Fitting a minibinder to a polyphenol oxidase family protein

A phenylalanine sits in a loop of this target, a polyphenol oxidase family protein from Bdellovibrionota, just past an aspartate and a methionine. The starting design, a minibinder of 63 residues, laid two helices and their connecting loop against this site. All structures and effects described here were computed, with the effects judged at the binding interface, and none was measured.

The target sequence: MDIPYSSNLNRGRFETWTHKPDMFLVHAHQVHGTDIVSMETLPCEADGLVVSWEEFEQPLAIKTADCLPVVIEGEKGVVFLHAGWRGLAHGILERPEIAMIKPQRVLIGPCIHECCFEVSPDFGENFKGSPFFTKRGDKNYFNLPEEAKRRLRETFPQLLVEVAPYCTCCNENFNSYRRNKTTERNWNIYIKG

The starting binder: RDFEKFISLLRYFYDSYKDSPNFEELVREFLRYLKRKGLGKGLDIRFFTKEEFAEFIKKLEKQ

In silico complex, binder last:
Amino acid sequence: MDIPYSSNLNRGRFETWTHKPDMFLVHAHQVHGTDIVSMETLPCEADGLVVSWEEFEQPLAIKTADCLPVVIEGEKGVVFLHAGWRGLAHGILERPEIAMIKPQRVLIGPCIHECCFEVSPDFGENFKGSPFFTKRGDKNYFNLPEEAKRRLRETFPQLLVEVAPYCTCCNENFNSYRRNKTTERNWNIYIKG
Amino acid sequence: RDFEKFISLLRYFYDSYKDSPNFEELVREFLRYLKRKGLGKGLDIRFFTKEEFAEFIKKLEKQ
């Protein structure tokens, strides 16, 4: 299945492709950091893009293999970003570029879910106080998308945040690093509606 | 105007899309993107074959 997930949002459509679509895509070189950049800054290293609605024409892309692809629609524009646990812990969802667009709606696309995201006992030092750890037997699991949702709602209490109901590790229609160490990526794209 | 950024975007586009069966269509989308960034003003950049595009990049890289 070439496009195992799609969803219509307020201003655009989110799609997850299992291979690079044959489209001109606007994207940065992701480094698991916290930088969100505008189109004028590209090409560069960054893990998020911010684009005003006036400038938004070409599809935006975020590549993942279990990490969170997060699209944030706001009054003034869109932020589309990649959040692995490192970027999340270090504050990518607290970046000022997010507040600048006046967020209205968020979709967290297909990513690894609590059912598959086993973590070490000391992983919790990265997320002190998070309620999203679950112990099953002698193993610990972390709900990365719910932690992202919690952080967004702490900053924006009335923000609508939807999490796509697909774990990329469980669901073999998606590429997953946790499942088989693949070098393949899911291509998450956000297209003008 | 950042001429070096313009050249790096051309090279990036070519390397990313040179094997696409729709290369010429994708060039048109890329040129729209360049216009919005304000890059390539004063150049008559129109439809290129893959080979013409590669030659264009090589000429610019020598400046």
């Amino acid at each position: 299945m070439d496009i195992p997930y799609s969803s219509n949002l307020n201003r655009g459509r989110f799609e997850t492709w299992t291979h690079k679509p044959d489209m001109f895509l606007v994207h940065a070189h992701q480094v698991h950091g916290t930088d969100i950049v505008s189109m004028e800054t590209l090409p560069c290293e960054a893990d998020g893009l911010v684009v005003s609605w006036e400038e938004f024409e070409q599809p935006l892309a975020i590549k993942t293999a279990d990490c969170l692809p997060v699209v944030i629609e706001g009054e003034k524009g869109v932020v589309f970003l990649h959040a692995g646990w490192r970027g999340l812990a270090h504050g990518i969802l607290e970046r000022p570029e997010i507040a600048m667009i006046k967020p209205q709606r968020v979709l967290i696309g297909p990513c690894i879910h609590e059912c598959c995201f086993e973590v070490s006992p000391d992983f919790g030092e990265n997320f002190k106080g998070s309620p999203f750890f679950t112990k099953r037997g002698d193993k610990n699991y972390f709900n990365l998308p719910e932690e992202a949702k919690r952080r967004l709602r702490e900053t924006f209490p009335q923000l609508l945040v939807e999490v796509a109901p697909y774990c990329t590790c469980c669901n073999e229609n998606f590429n997953s690093y946790r499942r088989n160490k693949t070098t393949e990526r899911n291509w998450n794209i956000y297209i003008k509606g | 105007r950042d001429f070096e950024k313009f050249i790096s975007l051309l090279r990036y586009f070519y390397d990313s899309y040179k094997d696409s069966p729709n290369f010429e269509e994708l060039v048109r989308e890329f040129l729209r993107y360049l216009k919005r960034k304000g890059l390539g003003k004063g150049l008559d950049i129109r439809f290129f074959t893959k080979e013409e595009f590669a030659e264009f990049i090589k000429k610019l890289e020598k400046q």

Each round made substitutions in the template, meaning the best design so far, and was compared with it.

The first round put alanine in place of Ser20, a binder loop residue that hydrogen-bonded to the target's Asp22. The predicted effect was negative, and the template stayed. The variant could not be placed reliably on the target. Alanine lacks serine's hydroxyl, so the lost bond to the aspartate was a likely cause.

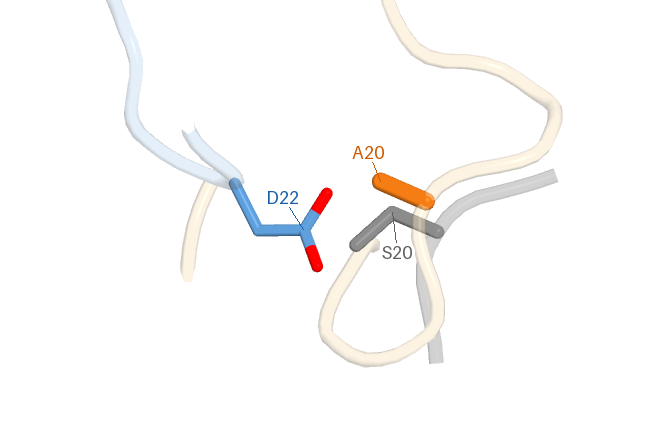
Alanine in place of Ser20 near the target's Asp22, with the old side chain gray, the new one orange and target residues blue. Dashes in these pictures mark polar contacts in a single prediction; the text goes by what most predictions agree on, which may be fewer bonds.

Next came glutamate in place of Arg36, in the second helix. The arginine had lain against the target's Glu57 and hydrogen-bonded to its Gln58 and the backbone of its Glu55. This had a negative predicted effect, left the binder's position uncertain and was dropped. An acid was probably repelled by the target's glutamates.

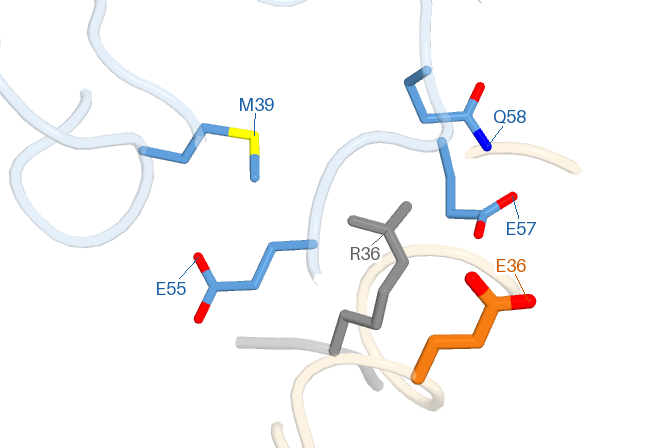
Glutamate in place of Arg36, with the target's Met39, Glu55, Glu57 and Gln58.

Round three combined phenylalanine in place of Leu9, tryptophan in place of Phe30 and arginine in place of Tyr33. On the target, Leu9 had touched Pro43, Phe30 had touched Phe24, and Tyr33 had covered Phe24, Val26 and Met39. Together their predicted effect was negative, and none was kept. No dependable arrangement emerged. Extra bulk or a charge on a greasy patch might have been responsible, but the round could not separate them.

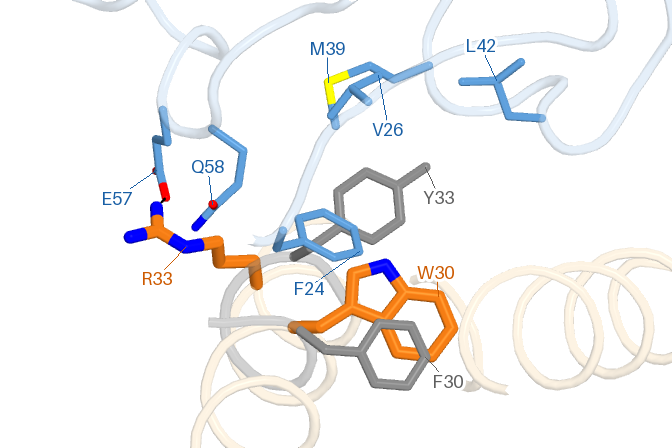
Arginine in place of Tyr33 and tryptophan in place of Phe30, with target residues including Phe24, Val26 and Met39.

Round four tried lysine in place of Leu26, which rested on the target's Asp22 and Met23 from the second helix. The predicted effect came out negative, so leucine stayed. With no trustworthy model of the complex, the reason was unclear, though a long, flexible side chain may have fitted poorly despite the nearby acid.

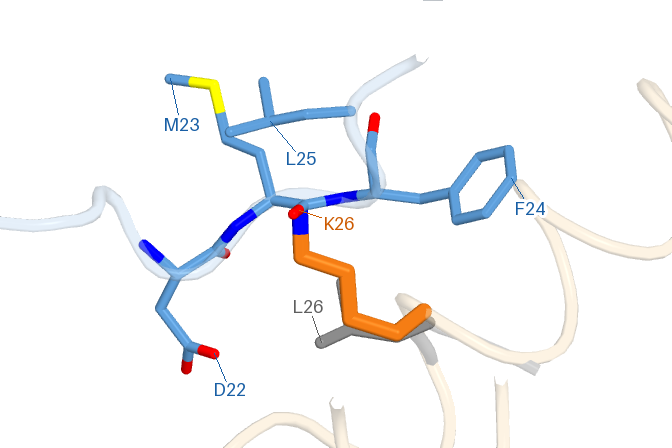
Lysine in place of Leu26, overlaid on the earlier design's pose, with target residues Asp22 through Leu25.

Round five placed tryptophan at the position of Glu29, a second-helix residue that only grazed the target's Phe24 and Gln58. The predicted effect was negative and the substitution was discarded. The binder had no well-defined placement, perhaps because the large ring lacked room.

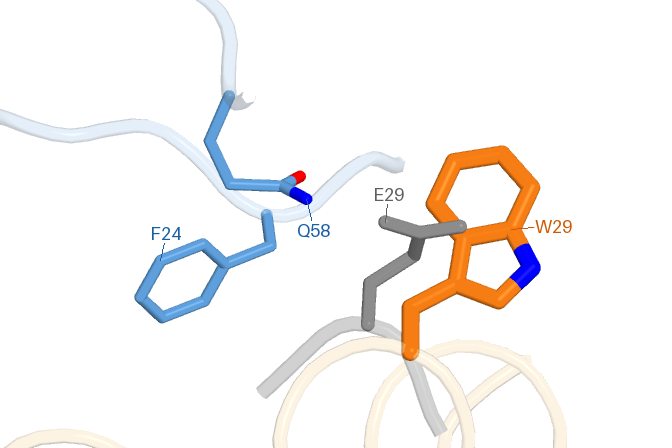
Tryptophan in place of Glu29, beside the target's Phe24 and Gln58.

Round six put tryptophan in place of Tyr12, which reached from the first helix to hydrogen-bond with the target's His27. Here the predicted effect was positive, and the variant became the template. Trp12 lay against both His27 and Phe24 of the target. Its broader ring surface apparently outweighed the lost hydrogen bond.

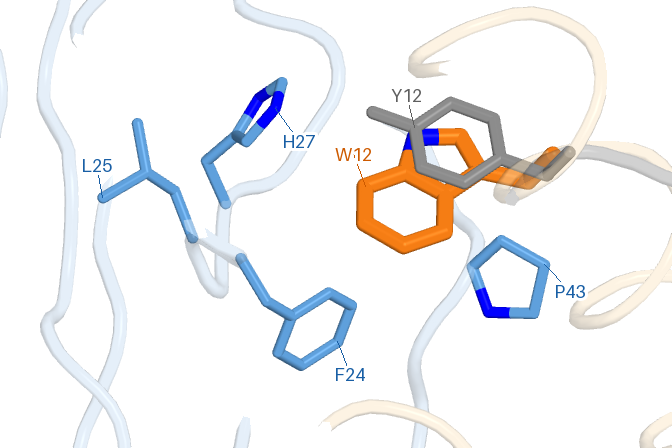
Tryptophan in place of Tyr12, with the target's Phe24, Leu25, His27 and Pro43.

Round seven tested asparagine in place of Leu26, which in this template touched the target's Met23. The predicted effect was positive, and Asn26 was carried forward. It kept that contact and added hydrogen bonds to the target's Asp22 and Phe24 backbone. The binder's Pro21 and Asn22 also settled against Asp22, while its Ser16 lost a backbone bond to the target's Lys20 and its Tyr17 went from touching that lysine to hydrogen-bonding with it. A short amide probably matched the polar groups here as neither leucine nor the longer lysine could.

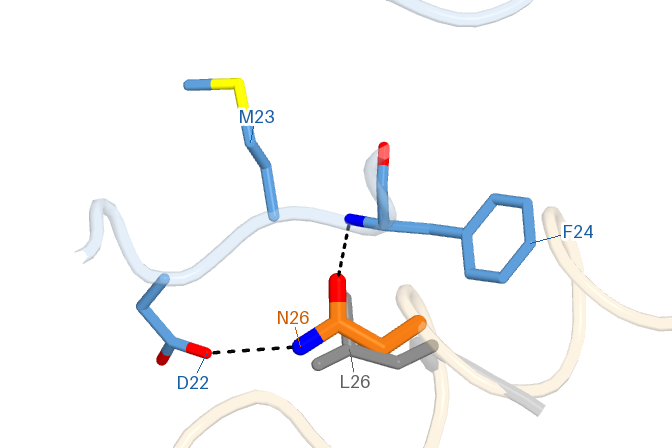
Asparagine in place of Leu26, with the target's Asp22, Met23 and Phe24.

Round eight brought arginine in place of Pro21, glutamate in place of Phe30 and tryptophan in place of Tyr33. The proline had touched the target's Asp22, both rings had met its Phe24, and the tyrosine had also reached its Val26 and Met39. The predicted effect was strongly negative, and the template stood. The binder's placement was unreliable. Putting a charge against the target's Phe24 was one plausible cause, and loosening the binder's loop was another.

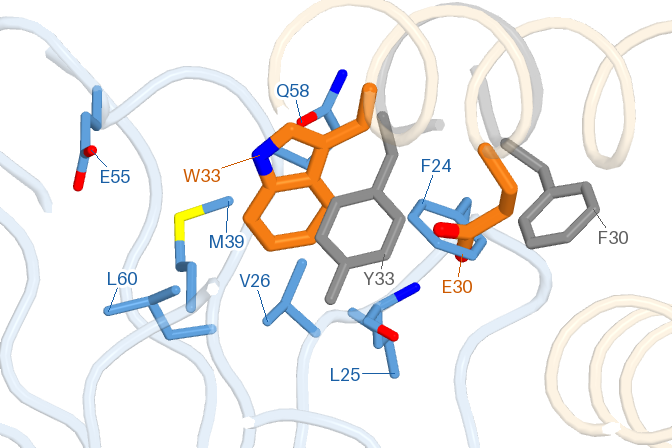
Tryptophan in place of Tyr33 and glutamate in place of Phe30, overlaid on the earlier pose, with target residues including Phe24, Val26 and Met39.

In round nine, leucine went in place of Lys37, a second-helix residue that hydrogen-bonded to the backbone of the target's Met39 and Glu40. With a positive predicted effect, it joined the template. Leu37 nestled against the same residues, while the binder's Tyr17 lost its bond to the target's Lys20. Nonpolar contact beside the methionine seemed worth more than bonds from a flexible lysine.

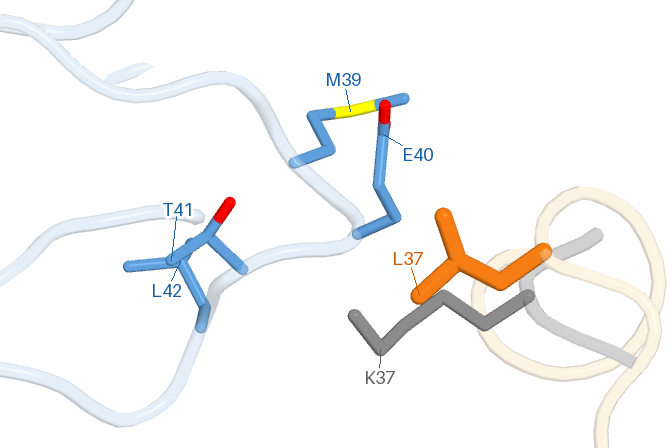
Leucine in place of Lys37, with target residues Met39 through Leu42.

Round ten put asparagine in place of Phe13, a first-helix ring lying against the target's Phe24. The predicted effect was negative by a wide margin, and Phe13 was retained. No credible complex was obtained. A small polar side chain presumably could not replace the hydrophobic cover over the target's ring.

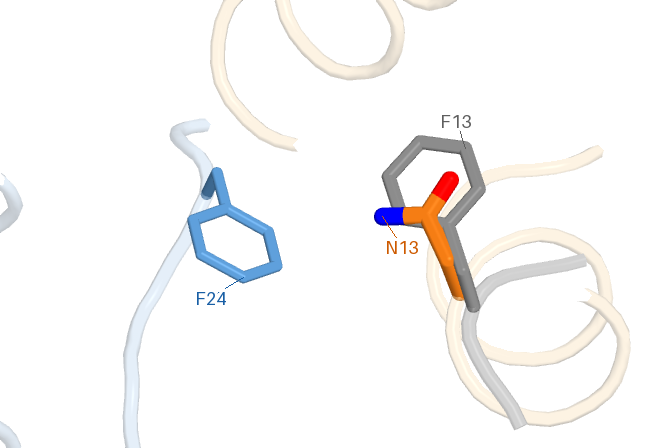
Asparagine in place of Phe13, next to the target's Phe24.

Round eleven tried tryptophan in place of Phe30 by itself, at another contact with the target's Phe24. The predicted effect was strongly negative, so it was set aside. The binder again lacked a reliable position. Since tryptophan is also aromatic and largely hydrophobic, its size was the likely problem, and may have contributed in round three.

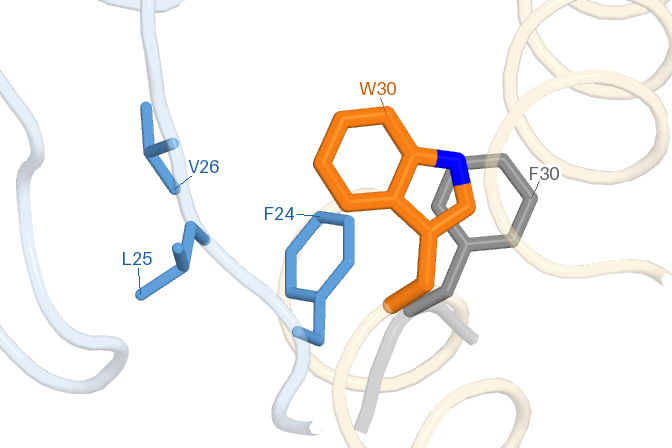
Tryptophan in place of Phe30, overlaid on the earlier pose, with the target's Phe24, Leu25 and Val26.

Round twelve combined leucine in place of Asn26, aspartate in place of Glu29 and leucine in place of Tyr33. Asn26 had bonded to the target's Asp22 and Phe24 backbone, Glu29 now touched its Phe24 and bonded to its Gln58, and Tyr33 spanned its Phe24, Val26 and Met39. The set had a large negative predicted effect and was dropped. Leu26 made no hydrogen bonds, Asp29 bonded to the target's Gln58 through backbone, and Leu33 reached only the target's Phe24. The binder's Tyr17, Pro21 and Asn22 lost some contacts too, though Ser16 and Tyr17 regained the target's Lys20. The missing amide and the shorter reach at position 33 may both have mattered.

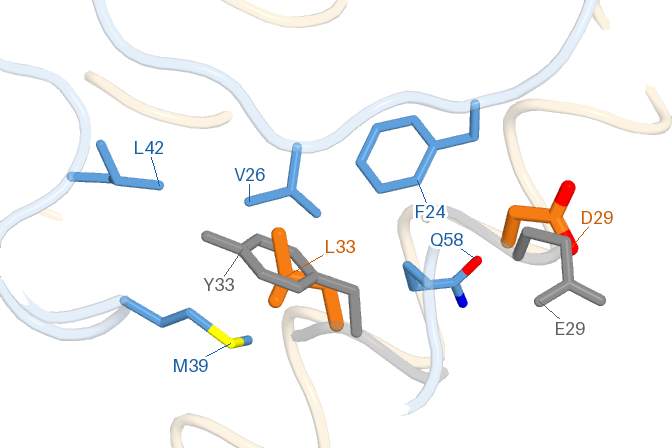
Leucine in place of Tyr33 and aspartate in place of Glu29, with the target's Phe24, Val26, Met39, Leu42 and Gln58.

Round thirteen put leucine in place of Phe30, the neighbor of the target's Phe24. The predicted effect was neutral, and the template kept phenylalanine. Leu30 preserved the contact, suggesting that this position needed a hydrophobic side chain of moderate size, with or without a ring.

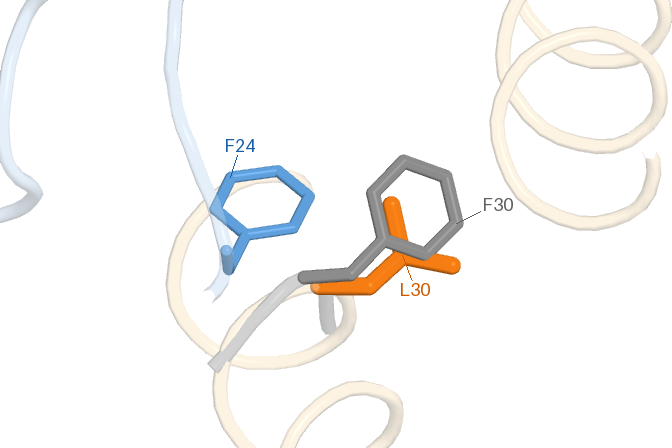
Leucine in place of Phe30, beside the target's Phe24.

Round fourteen brought leucine in place of Ile7, phenylalanine in place of Tyr33 and glutamine in place of Arg36. Ile7, in the first helix, had no consistent target contact. Tyr33 covered the target's Phe24, Val26 and Met39, while Arg36 touched its Glu55 and formed a salt bridge with its Glu57. The combined predicted effect was positive, and all three entered the template. Leu7 still made no lasting contact, Phe33 covered the same patch, and Gln36 hydrogen-bonded to the target's Glu55 backbone. Shedding a hydroxyl may have suited the greasy patch, and glutamine offered a donor without glutamate's charge, but no substitution could be credited alone.

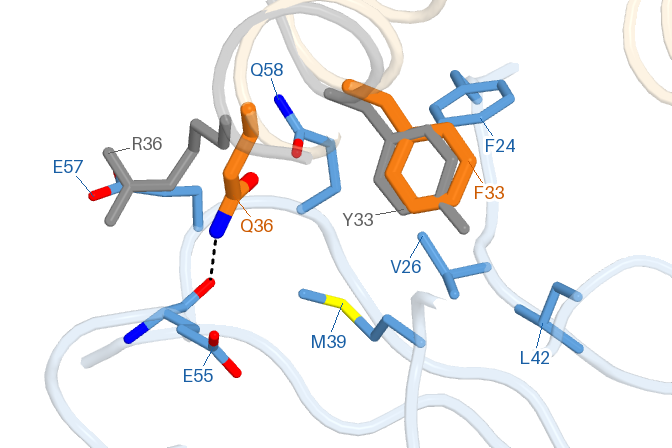
Phenylalanine in place of Tyr33 and glutamine in place of Arg36, with target residues including Phe24, Val26, Met39, Glu55 and Glu57.

Round fifteen combined leucine in place of Tyr17, alanine in place of Glu29 and phenylalanine in place of Leu37. On the target, the first-helix tyrosine had touched Met23 and Phe24 and bonded to the backbone of Met23 and Leu25, the glutamate had touched Phe24 and bonded to Gln58, and the leucine had met Met39 and Glu40. The predicted effect was negative, leaving the template unchanged. The new side chains kept the nonpolar contacts but none of those hydrogen bonds, and the binder's Asn22 lost some contact with the target's Asp22. The lost bonds were a likely cause, though Phe37 could not be ruled out.

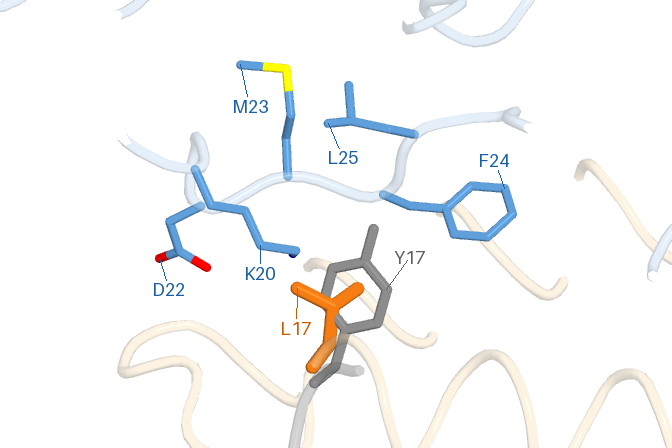
Leucine in place of Tyr17, with the target's Lys20 and Asp22 through Leu25.

Round sixteen put tryptophan in place of Phe33, over the target's Phe24, Val26 and Met39. The predicted effect was neutral, and Phe33 stayed. Trp33 additionally reached the target's Leu42 and Gln58, but the binder's Tyr17 no longer rested on the target's Met23, nor its Pro21 on the target's Asp22. Gains and losses may have canceled. This tolerance also suggested that Trp33 was not the main trouble in round eight.

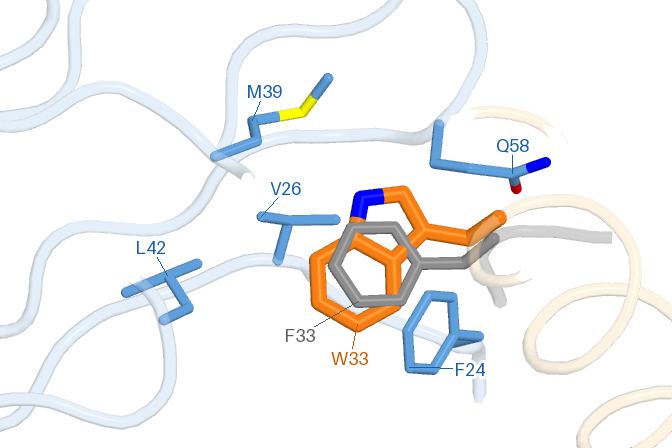
Tryptophan in place of Phe33, with the target's Phe24, Val26, Met39, Leu42 and Gln58.

The best design overall was the one from round fourteen, carrying Leu7, Trp12, Asn26, Phe33, Gln36 and Leu37. Its interface was modeled with confidence, and its predicted effect relative to the start was strongly positive.

Its sequence: RDFEKFLSLLRWFYDSYKDSPNFEENVREFLRFLKQLGLGKGLDIRFFTKEEFAEFIKKLEKQ

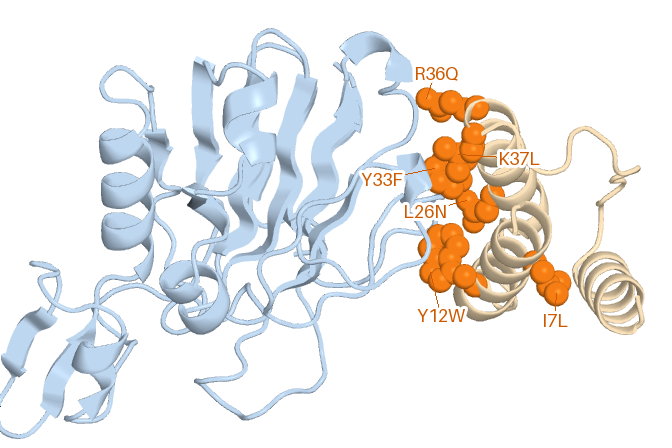
The final complex, with the target pale blue, the binder pale orange and side chains that differ from the start as orange spheres.

The predictions favored a binder that surrounds the target's Phe24 with hydrophobic side chains: tryptophan at binder position 12, phenylalanine at 13, phenylalanine or leucine at 30, and an aromatic ring at 33 that also reaches the target's Val26 and Met39. Leucine at 37 extended that surface along the target's Met39 and Glu40.

Around this core, they favored hydrogen-bonding groups: the binder's Ser20 and Asn26 toward the target's Asp22, probably Tyr17 toward the target loop's backbone, and a donor such as glutamine at 36 toward the target's Glu55 backbone. They weighed against an acid at binder position 36, lysine at 26, a small polar residue at 13, and tryptophan at 29 or 30.